Interviewer: The target is a DUF6573 family protein from the Bacillus cereus group, possibly one domain of it: MNSLFGPAIHTYTRAEAIADGSLIDISNTAKEAGITIPIAITKRVFDFMVDNESEKDPVAMDWKTYDICSMLVYAAKRLPGNSEMLYPIVRICNGEESNVNLKATILGGDNGEPVFTVSLPDED

The starting antibody Fv, numbered sequentially along each chain: VH: EVQLVESGGGLVQPGGSLRLSCAASGFTSRYDVYHWVRQAPGKGLEWVAGIFTYPDDTYYADSVKGRFTISADTSKNTAYLQMNSLRAEDTAVYYCAREERYPGKRYDYWGQGTLVTVSS VL: DIQMTQSPSSLSASVGDRVTITCRASQFGIFTTPAWYQQKPGKAPKLLIYGTDSLQSGVPSRFSGSGSGTDFTLTISSLQPEDFATYYCQQSSGDYYTFGQGTKVEIK

Predicted complex (target, then binder):
């Protein structure tokens, strides 16, 4: 007697995305900004906002990461109840400042727990 | 290097008005977060108001909403608290506090406080 | 609106004692990560702990914070003479920036 379904299809998990670098876990920095649930940024956000200088400076990268978190907290307090929102932030790259938007999404994690993902507005 | 100096406190009658100032030095002004926190004699700390200078937005404790207005002048590195319709329960030491967002470490800086007494 | 309730309101302790102060938030929030402040008479408050358990720069390691959900603690592992003060928890994020009522730590 054969099953109507083949072997289980492996589902690409949030844990795997963090392990392969598609998502960068920023939850430790987020705690400092007052976020109590897991949060990650996409690789595109990391490259665009955090690791965007020709000379890497870990202190500056931590600071840019913190700012992503603190601006999310501010925006979420003003727009409660949305599962997806855009929020403004200043991007600093090689001394140049520009106003950009990030997208924050709250969805279920691998165990159904609420998690934040921060992405660029044009990311799916 | 980093300093916050409050001024403008004093004695005022009920129903009167007073404007507090908080002069800051040694900070960048681009992403200022200013708070006013008060402490009535012998009592605990009470948050009063806050302002982000970007995005330019303000928020208030319910006890002062509609009577107090927080503002900032980034060109002068100064925050203000306009207090109208003052009441006896507004009597307190008023502290200015400022959070510097850049670089990445959160600092919480406080001034020395300025006394406001609301009494006939 | 989130209220922060501290316990105890006062305590007496000796130098070298382990002191624990608790703070309870009135409701759970994904942004409820309290800060802890120390205040001595006639002085402005001083930040000790932020984000529930992060030690502020320049604060002695005998101070620690912990907690989750609605229940949070500040611990002083070995009380020193300069630690006799009033301690406040504060909601560091959320709709309200609210302080607990304070806990006075007195000698003996």
């Amino acid at each position: 007697m054969n099953s109507l379904f083949g072997p289980a299809i492996h589902t690409y998990t949030r844990a795997e995305a963090i392990a392969d670098g598609s998502l960068i876990d920023i939850s430790n920095t987020a705690k400092e900004a007052g976020i109590t649930i897991p949060i990650a940024i996409t690789k595109r956000v990391f490259d665009f906002m955090v690791d965007n200088e020709s000379e890497k400076d870990p202190v500056a990268m931590d600071w840019k990461t913190y700012d992503i978190c603190s601006m999310l907290v501010y925006a979420a307090k003003r727009l409660p109840g949305n599962s997806e929102m855009l929020y403004p932030i200043v991007r600093i790259c090689n001394g140049e400042e520009s106003n950009v938007n990030l997208k924050a999404t709250i969805l279920g994690g691998d165990n159904g727990e609420p998690v934040f993902t921060v992405s660029l507005p044009d990311e799916d | 290097e980093v300093q916050l100096v409050e001024s403008g406190g004093g004695l005022v009658q009920p129903g009167g008005s007073l404007r507090l100032s908080c002069a800051a030095s040694g900070f960048t002004s681009r992403y200022d977060v200013y708070h006013w926190v008060r402490q009535a004699p012998g009592k605990g700390l009470e948050w009063v108001a806050g302002i982000f200078t970007y995005p330019d937005d303000t928020y208030y404790a319910d006890s002062v909403k509609g009577r107090f207005t927080i503002s900032a002048d980034t060109s002068k590195n100064t925050a203000y608290l306009q207090m109208n319709s003052l009441r006896a329960e507004d009597t307190a030491v008023y502290y200015c506090a400022r959070e510097e967002r850049y670089p990445g470490k959160r600092y919480d800086y406080w001034g020395q406080g300025t006394l406001v007494t609301v009494s006939s | 609106d989130i209220q922060m309730t501290q316990s105890p309101s006062s305590l007496s302790a000796s130098v070298g004692d382990r002191v624990t102060i608790t703070c309870r938030a009135s409701q759970f929030g994904i942004f409820t990560t309290p800060a802890w402040y120390q205040q001595k008479p006639g002085k402005a408050p001083k930040l000790l702990i932020y984000g529930t358990d992060s030690l502020q720069s320049g604060v002695p390691s005998r101070f620690s914070g912990s907690g989750s959900g609605t229940d949070f603690t500040l611990t002083i592992s070995s009380l020193q003479p300069e630690d006799f003060a009033t301690y406040y928890c504060q909601q560091s994020s959320g709709d309200y920036y609210t302080f607990g009522q304070g806990t006075k730590v007195e000698i003996k």

Designer: All structures and binding effects here are computed predictions, not laboratory measurements.

Interviewer: With H: and L: marking the antibody's heavy and light chains, and target residues unprefixed, would H:R30K, H:Y31W, H:P55Y and H:Y102L hurt its grip?

Designer: Yes, predicted binding weakens. In the parent sequence, H:R30 in CDR-H1 forms a salt bridge with E97, while the other edited residues make little contact. Lysine keeps the charge, but the mutant has no reliable pose to show whether the bridge survives.

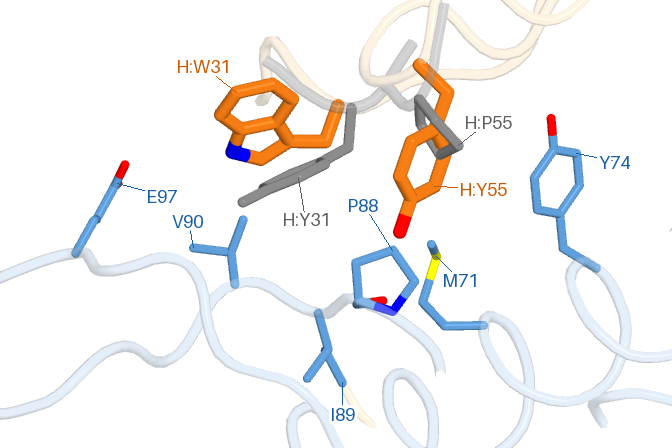
H:Y31W and H:P55Y overlaid on the parent pose near M71, Y74 and V90, with old side chains gray, new ones orange and target residues blue. Here and below, any dashes link polar atoms that lie close in one sampled model; only those that persist from model to model count as bonds in the text.

Interviewer: If built, would H:P103R with L:G94I beat the parent sequence?

Designer: Probably not; it's predicted to fall short. H:P103 in CDR-H3 rests against W63, and L:G94 in CDR-L3 grazes K77. Both replacements add bulk, which may crowd the loops, though the new placement is too uncertain to tell.

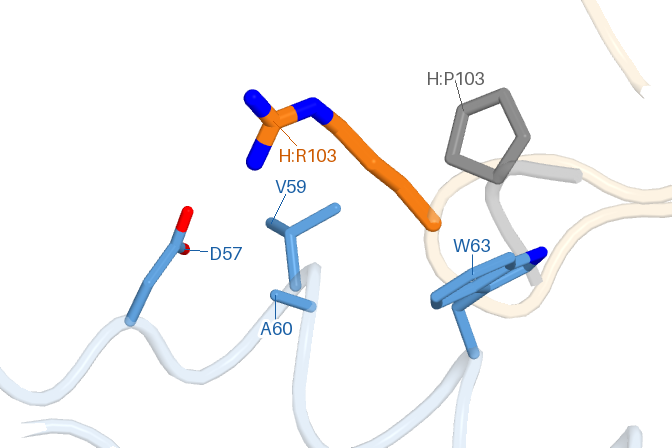
H:P103R overlaid on the parent pose near V59, A60 and W63.

Interviewer: Are H:F52Y, H:R101P, H:P103I and L:I30L bad news?

Designer: Yes, modelled binding suffers, and no convincing pose emerges. These edits disturb H:F52 against Y74, H:P103 against W63, and L:I30 against I37 and F116. Proline also cannot replace H:R101's salt bridge to D67. Any of these could matter.

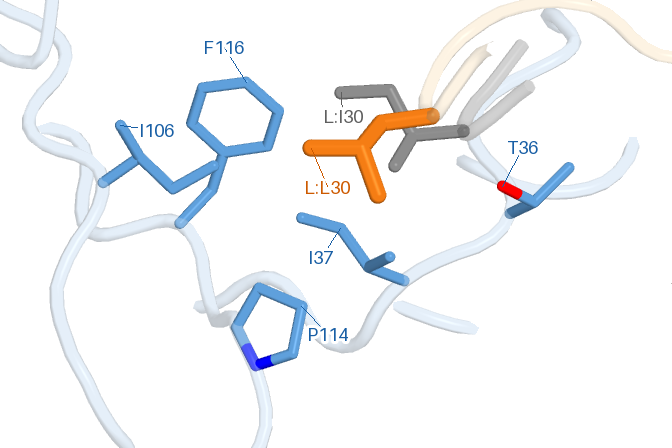
L:I30L beside T36, I37 and F116.

Interviewer: Would H:Y54R and L:T33H loosen the hold?

Designer: Yes, that's the prediction. H:Y54 in CDR-H2 lies against V90, and L:T33 in CDR-L1 against G34 and T36. A charge may suit valine poorly, and histidine may crowd the target loop, but the mutant's contacts are unresolved.

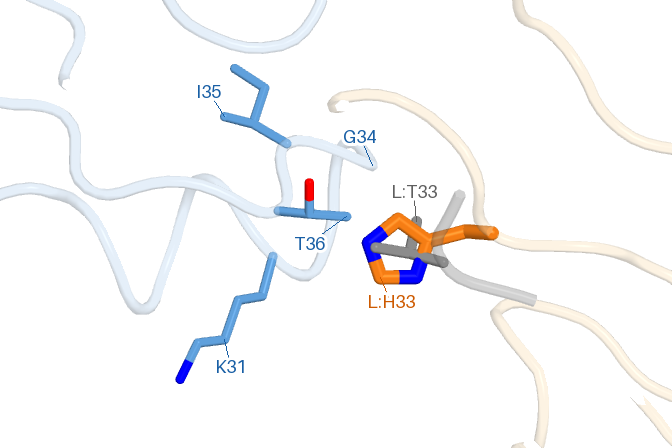
L:T33H near G34, I35 and T36.

Interviewer: Could L:Y50F, L:S54Q, L:S93M and L:Y97W outdo the parent sequence?

Designer: Probably not; the mutant is expected to bind less well. Only framework residue L:Y50 has a substantial contact, against E32, and phenylalanine strips its hydroxyl. L:S93 merely brushes A33, G34 and V73. Without a dependable pose, the cause stays open.

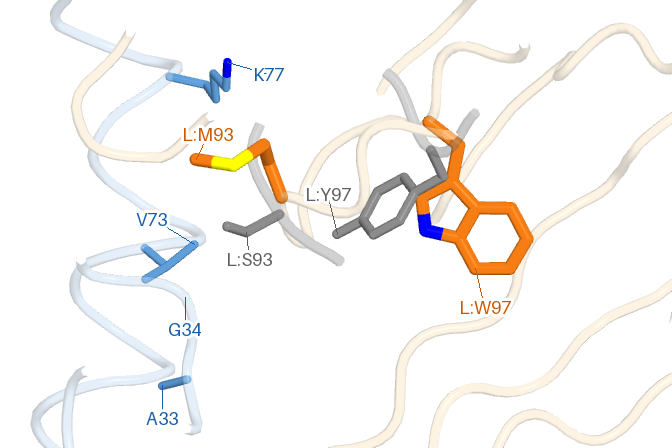
L:S93M and L:Y97W with A33, G34, V73 and K77.

Interviewer: Do H:P55F, H:P103G, L:P34Y and L:S54K spell trouble?

Designer: No, predicted binding rises, and this becomes the parent sequence. Where proline skimmed M71, H:F55 in CDR-H2 spreads across M71, Y74, A75, R78 and P88, a largely nonpolar patch suited to a ring. L:K54 in CDR-L2 now reaches the oppositely charged E32. H:G103 gives up packing on W63, and L:Y34, like the proline, makes no steady contact.

The pose also shifts: H:Y31 gains D67, M71 and a hydrogen bond to V90's backbone, while H:R101 loses its D67 bridge. No single edit can take the credit.

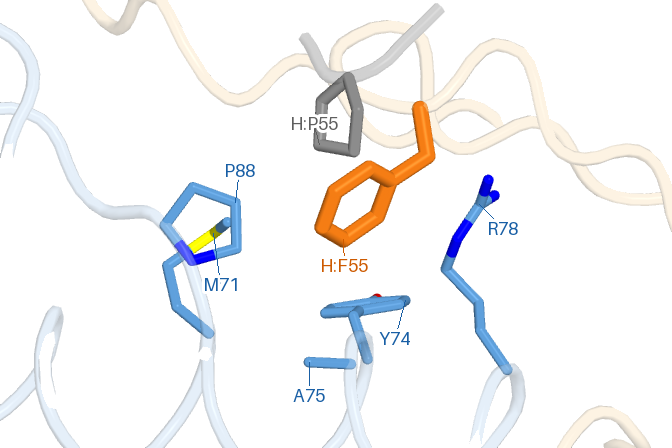
H:P55F among M71, Y74, A75, R78 and P88.

Interviewer: Would L:K54N with L:G94I hurt the grip?

Designer: Yes, it weakens in the prediction. Asparagine, shorter and neutral, scarcely reaches E32. L:I94 lies against K77 but loses glycine's backbone hydrogen bond to it, and L:I30 slips off F116. Those losses plausibly outweigh the new packing.

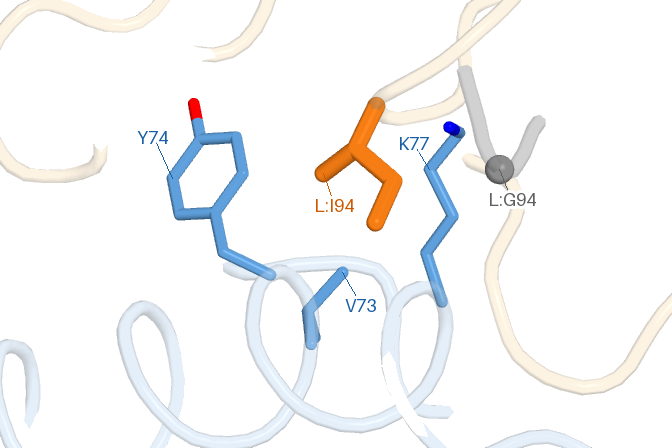
L:G94I near V73, Y74 and K77, with the parent overlaid on the new pose.

Interviewer: Would a mutant with H:K105G and L:G94L come out ahead?

Designer: Most likely; predicted binding improves, and both edits carry forward. L:L94 trades the backbone hydrogen bond for packing on K77, whose long carbon chain can suit leucine. Isoleucine made the same trade, so that alone doesn't explain the gain. H:105 has no steady contact either way, though glycine may let CDR-H3 settle differently. H:D57 and H:Y102 gain contact with Y74, while H:Y54 leaves M71 and H:F55 leaves A75 and R78.

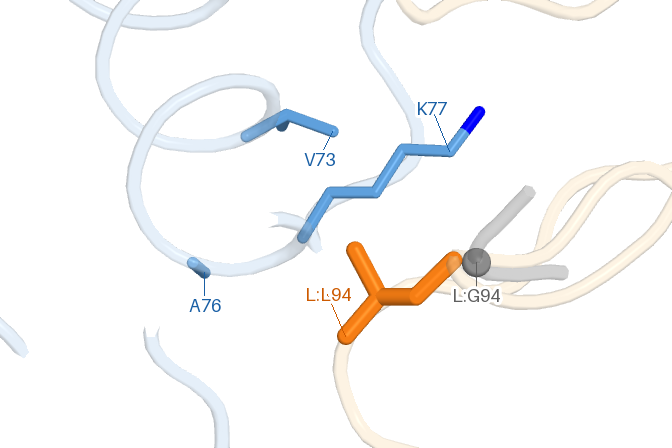
L:G94L beside V73, A76 and K77.

Interviewer: Are H:F52Y, H:R101W, L:F31P and L:L94W bad for binding?

Designer: Yes, predicted binding drops sharply, with no trustworthy pose. Proline removes the L:F31 ring nestled among I35, V73, A76 and F116. Tryptophan removes the charge of H:R101, which now pairs with E32 and D62. Both look costly, but H:F52's packing on M71 and Y74 and L:L94's on K77 are also at stake.

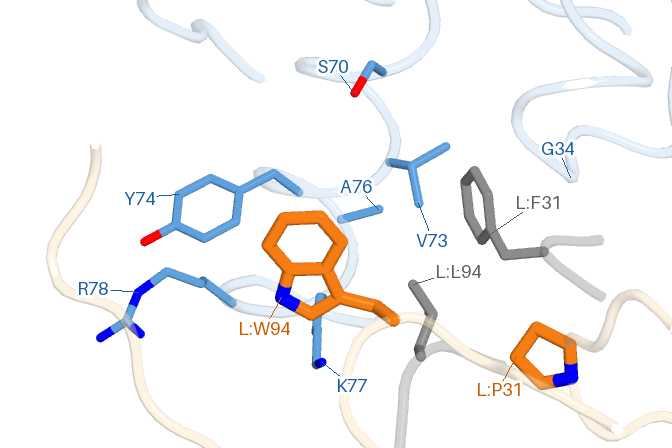
L:F31P and L:L94W overlaid on the parent pose near V73, A76 and K77.

Interviewer: Would H:E100P and L:S93Q weaken the hold?

Designer: No, they're predicted to improve it, giving a new parent sequence. H:E100 lay against W63, whereas proline only grazes Y66, and L:93 makes no steady contact before or after. The gains appear elsewhere: H:D57 forms a salt bridge with K77, and L:D95 leans on that lysine too. Proline might stiffen CDR-H3 helpfully, but the local contacts don't explain the result.

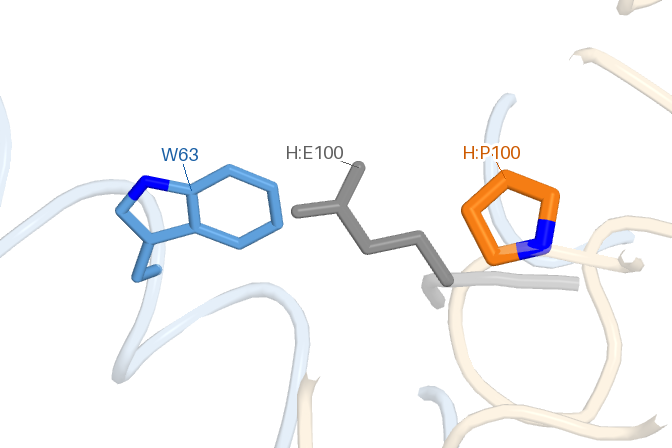
H:E100P next to W63.

Interviewer: If built, would H:R30E with H:D57W do better?

Designer: Probably not; they're predicted to be about even, so the parent sequence stays. H:E30 loses arginine's hold on V90 and E97, as like charges would suggest. H:W57 gives up the Y74 hydrogen bond and K77 bridge but covers M71, Y74, A75, R78 and P88. The pose shifts, and H:Y31 moves from D67 and M71 toward E97. Broader packing may offset the lost polar contacts.

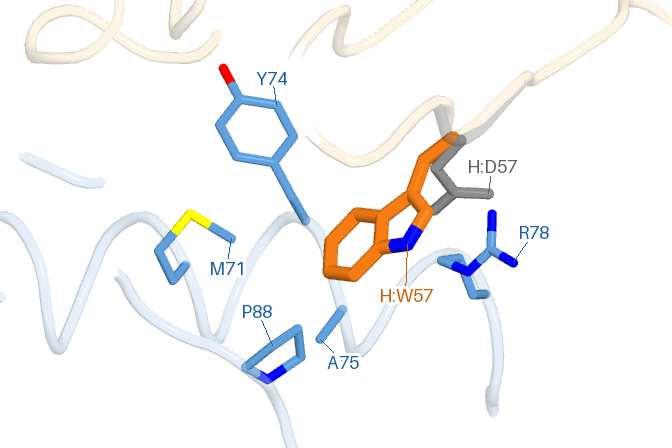
H:D57W near M71, Y74, R78 and P88, with the parent overlaid on the new pose.

Interviewer: Is H:G103S with L:G29L bad news?

Designer: Yes, computed binding falls steeply and the placement becomes uncertain. H:G103 sits close to A33, G34, Y66 and V73, while L:G29's backbone hydrogen-bonds to T36. Either site may need glycine's small size or backbone freedom.

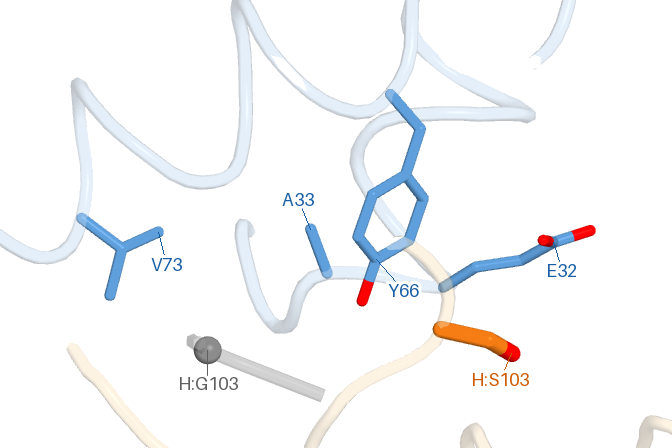
H:G103S overlaid on the parent pose near E32, A33, Y66 and V73.

Interviewer: Would H:Y102F, H:G103S, H:G104E and L:F28Y hurt the grip?

Designer: Yes, badly, by prediction, and no clear pose remains. H:Y102 lies against V73 and Y74 and hydrogen-bonds through its backbone to S70; L:F28 rests on T36. Filling both glycine positions could crowd CDR-H3, and H:E104 would put a negative charge near E32.

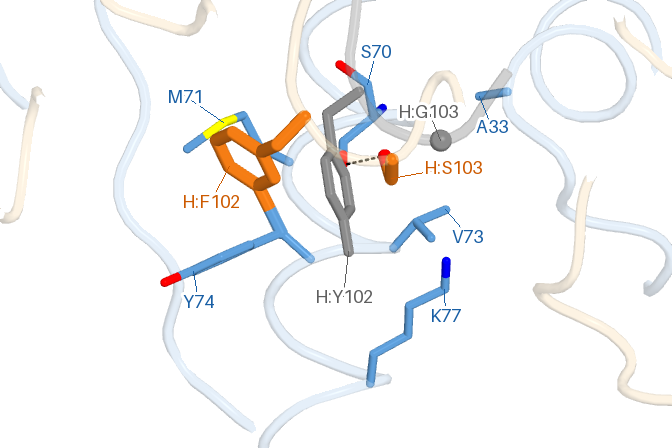
H:Y102F and H:G103S with A33, S70, V73 and Y74.

Interviewer: Could H:R101F with H:Y102W beat the parent sequence?

Designer: Probably not; it's predicted to fall far short. H:R101 now runs along W63, Y66 and D67, with its D67 bridge restored. Phenylalanine cannot supply that charge, and tryptophan may overfill the space by V73 and Y74. The modelling offers no firm pose to check either idea.

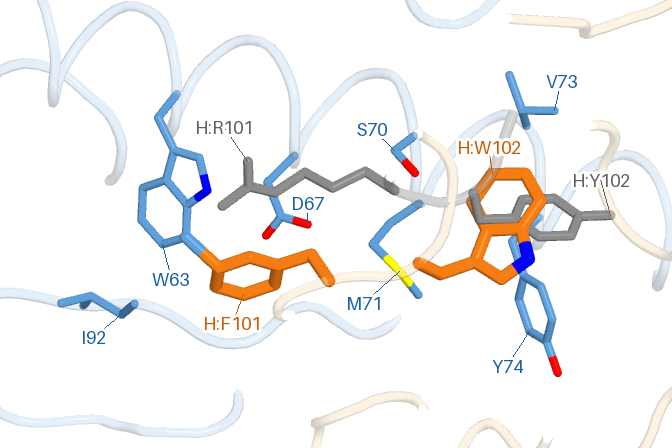
H:R101F and H:Y102W near W63, D67, V73 and Y74.

Interviewer: Do H:Y31K and H:G103K cost anything?

Designer: Yes, a great deal of predicted binding. H:K31 only brushes D67 and V90, losing tyrosine's packing on D67 and M71 and its bond to V90's backbone. H:K103 gains a backbone hydrogen bond to Y66, and H:Y102 picks up W63 and Y66, but H:R30 lets go of V90 and E97, and H:F55 of Y74. The new contacts apparently don't compensate.

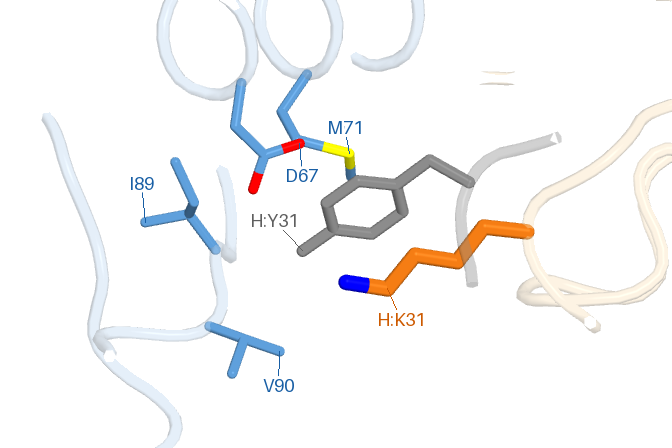
H:Y31K near D67, M71 and V90.

Interviewer: Would H:Y102F with L:Y34P weaken the hold?

Designer: Yes, greatly, in the prediction. The pose shifts, and H:F102 lies against W63 and Y66 instead of S70, V73 and Y74. H:Y54 gains a hydrogen bond to N99, but H:Y31 loses its bond to V90, and H:F55 and H:D57 lose interactions with Y74. L:34 has no steady contact either way, yet restoring proline could reshape its loop, so I can't simply blame the missing H:102 hydroxyl.

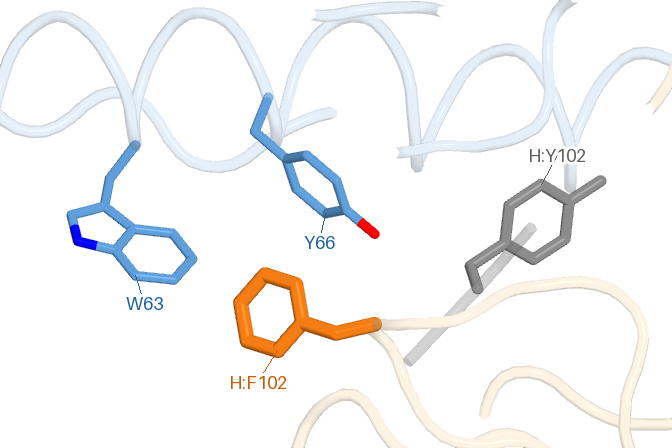
H:Y102F near W63 and Y66, with the parent overlaid on the new pose.

Interviewer: Which design is best overall?

Designer: The one carrying H:P55F, H:E100P, H:P103G, H:K105G, L:P34Y, L:S54K, L:S93Q and L:G94L. It's predicted to bind far better than the start, with moderate confidence in its interface.

Its sequence is: VH: EVQLVESGGGLVQPGGSLRLSCAASGFTSRYDVYHWVRQAPGKGLEWVAGIFTYFDDTYYADSVKGRFTISADTSKNTAYLQMNSLRAEDTAVYYCAREPRYGGGRYDYWGQGTLVTVSS VL: DIQMTQSPSSLSASVGDRVTITCRASQFGIFTTYAWYQQKPGKAPKLLIYGTDKLQSGVPSRFSGSGSGTDFTLTISSLQPEDFATYYCQQSQLDYYTFGQGTKVEIK

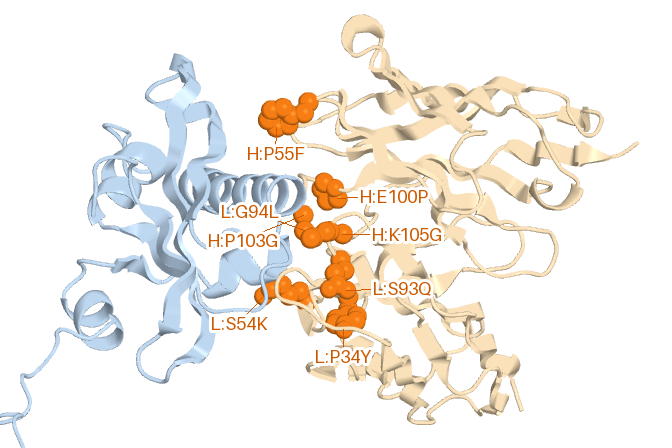
The final complex, with the target pale blue, the binder pale orange and side chains changed from the start as orange spheres.

Interviewer: What does this target want from a binder?

Designer: The predictions favor aromatic side chains along the helix bearing M71, V73 and Y74, supplied by H:Y31, H:F52, H:F55 and H:Y102. On the G34 to I37 loop, they favor backbone hydrogen bonds from L:G29, L:I30 and L:T32, with hydrophobic L:I30 and L:F31 reaching F116.

Around those, they favor complementary charges: H:R101 at D67, H:R30 at E97, L:K54 near E32, L:D53 at K31 and H:D57 at K77, where L:L94 adds packing. Losing the H:30 and H:57 charges together appears tolerable when tryptophan at H:57 adds coverage.

They argue against side chains at H:G103, H:G104 or L:G29, and against replacing H:Y31, H:R101, H:Y102 or L:F31. Every mutant combines edits, so these are inferred preferences, with no position tested alone.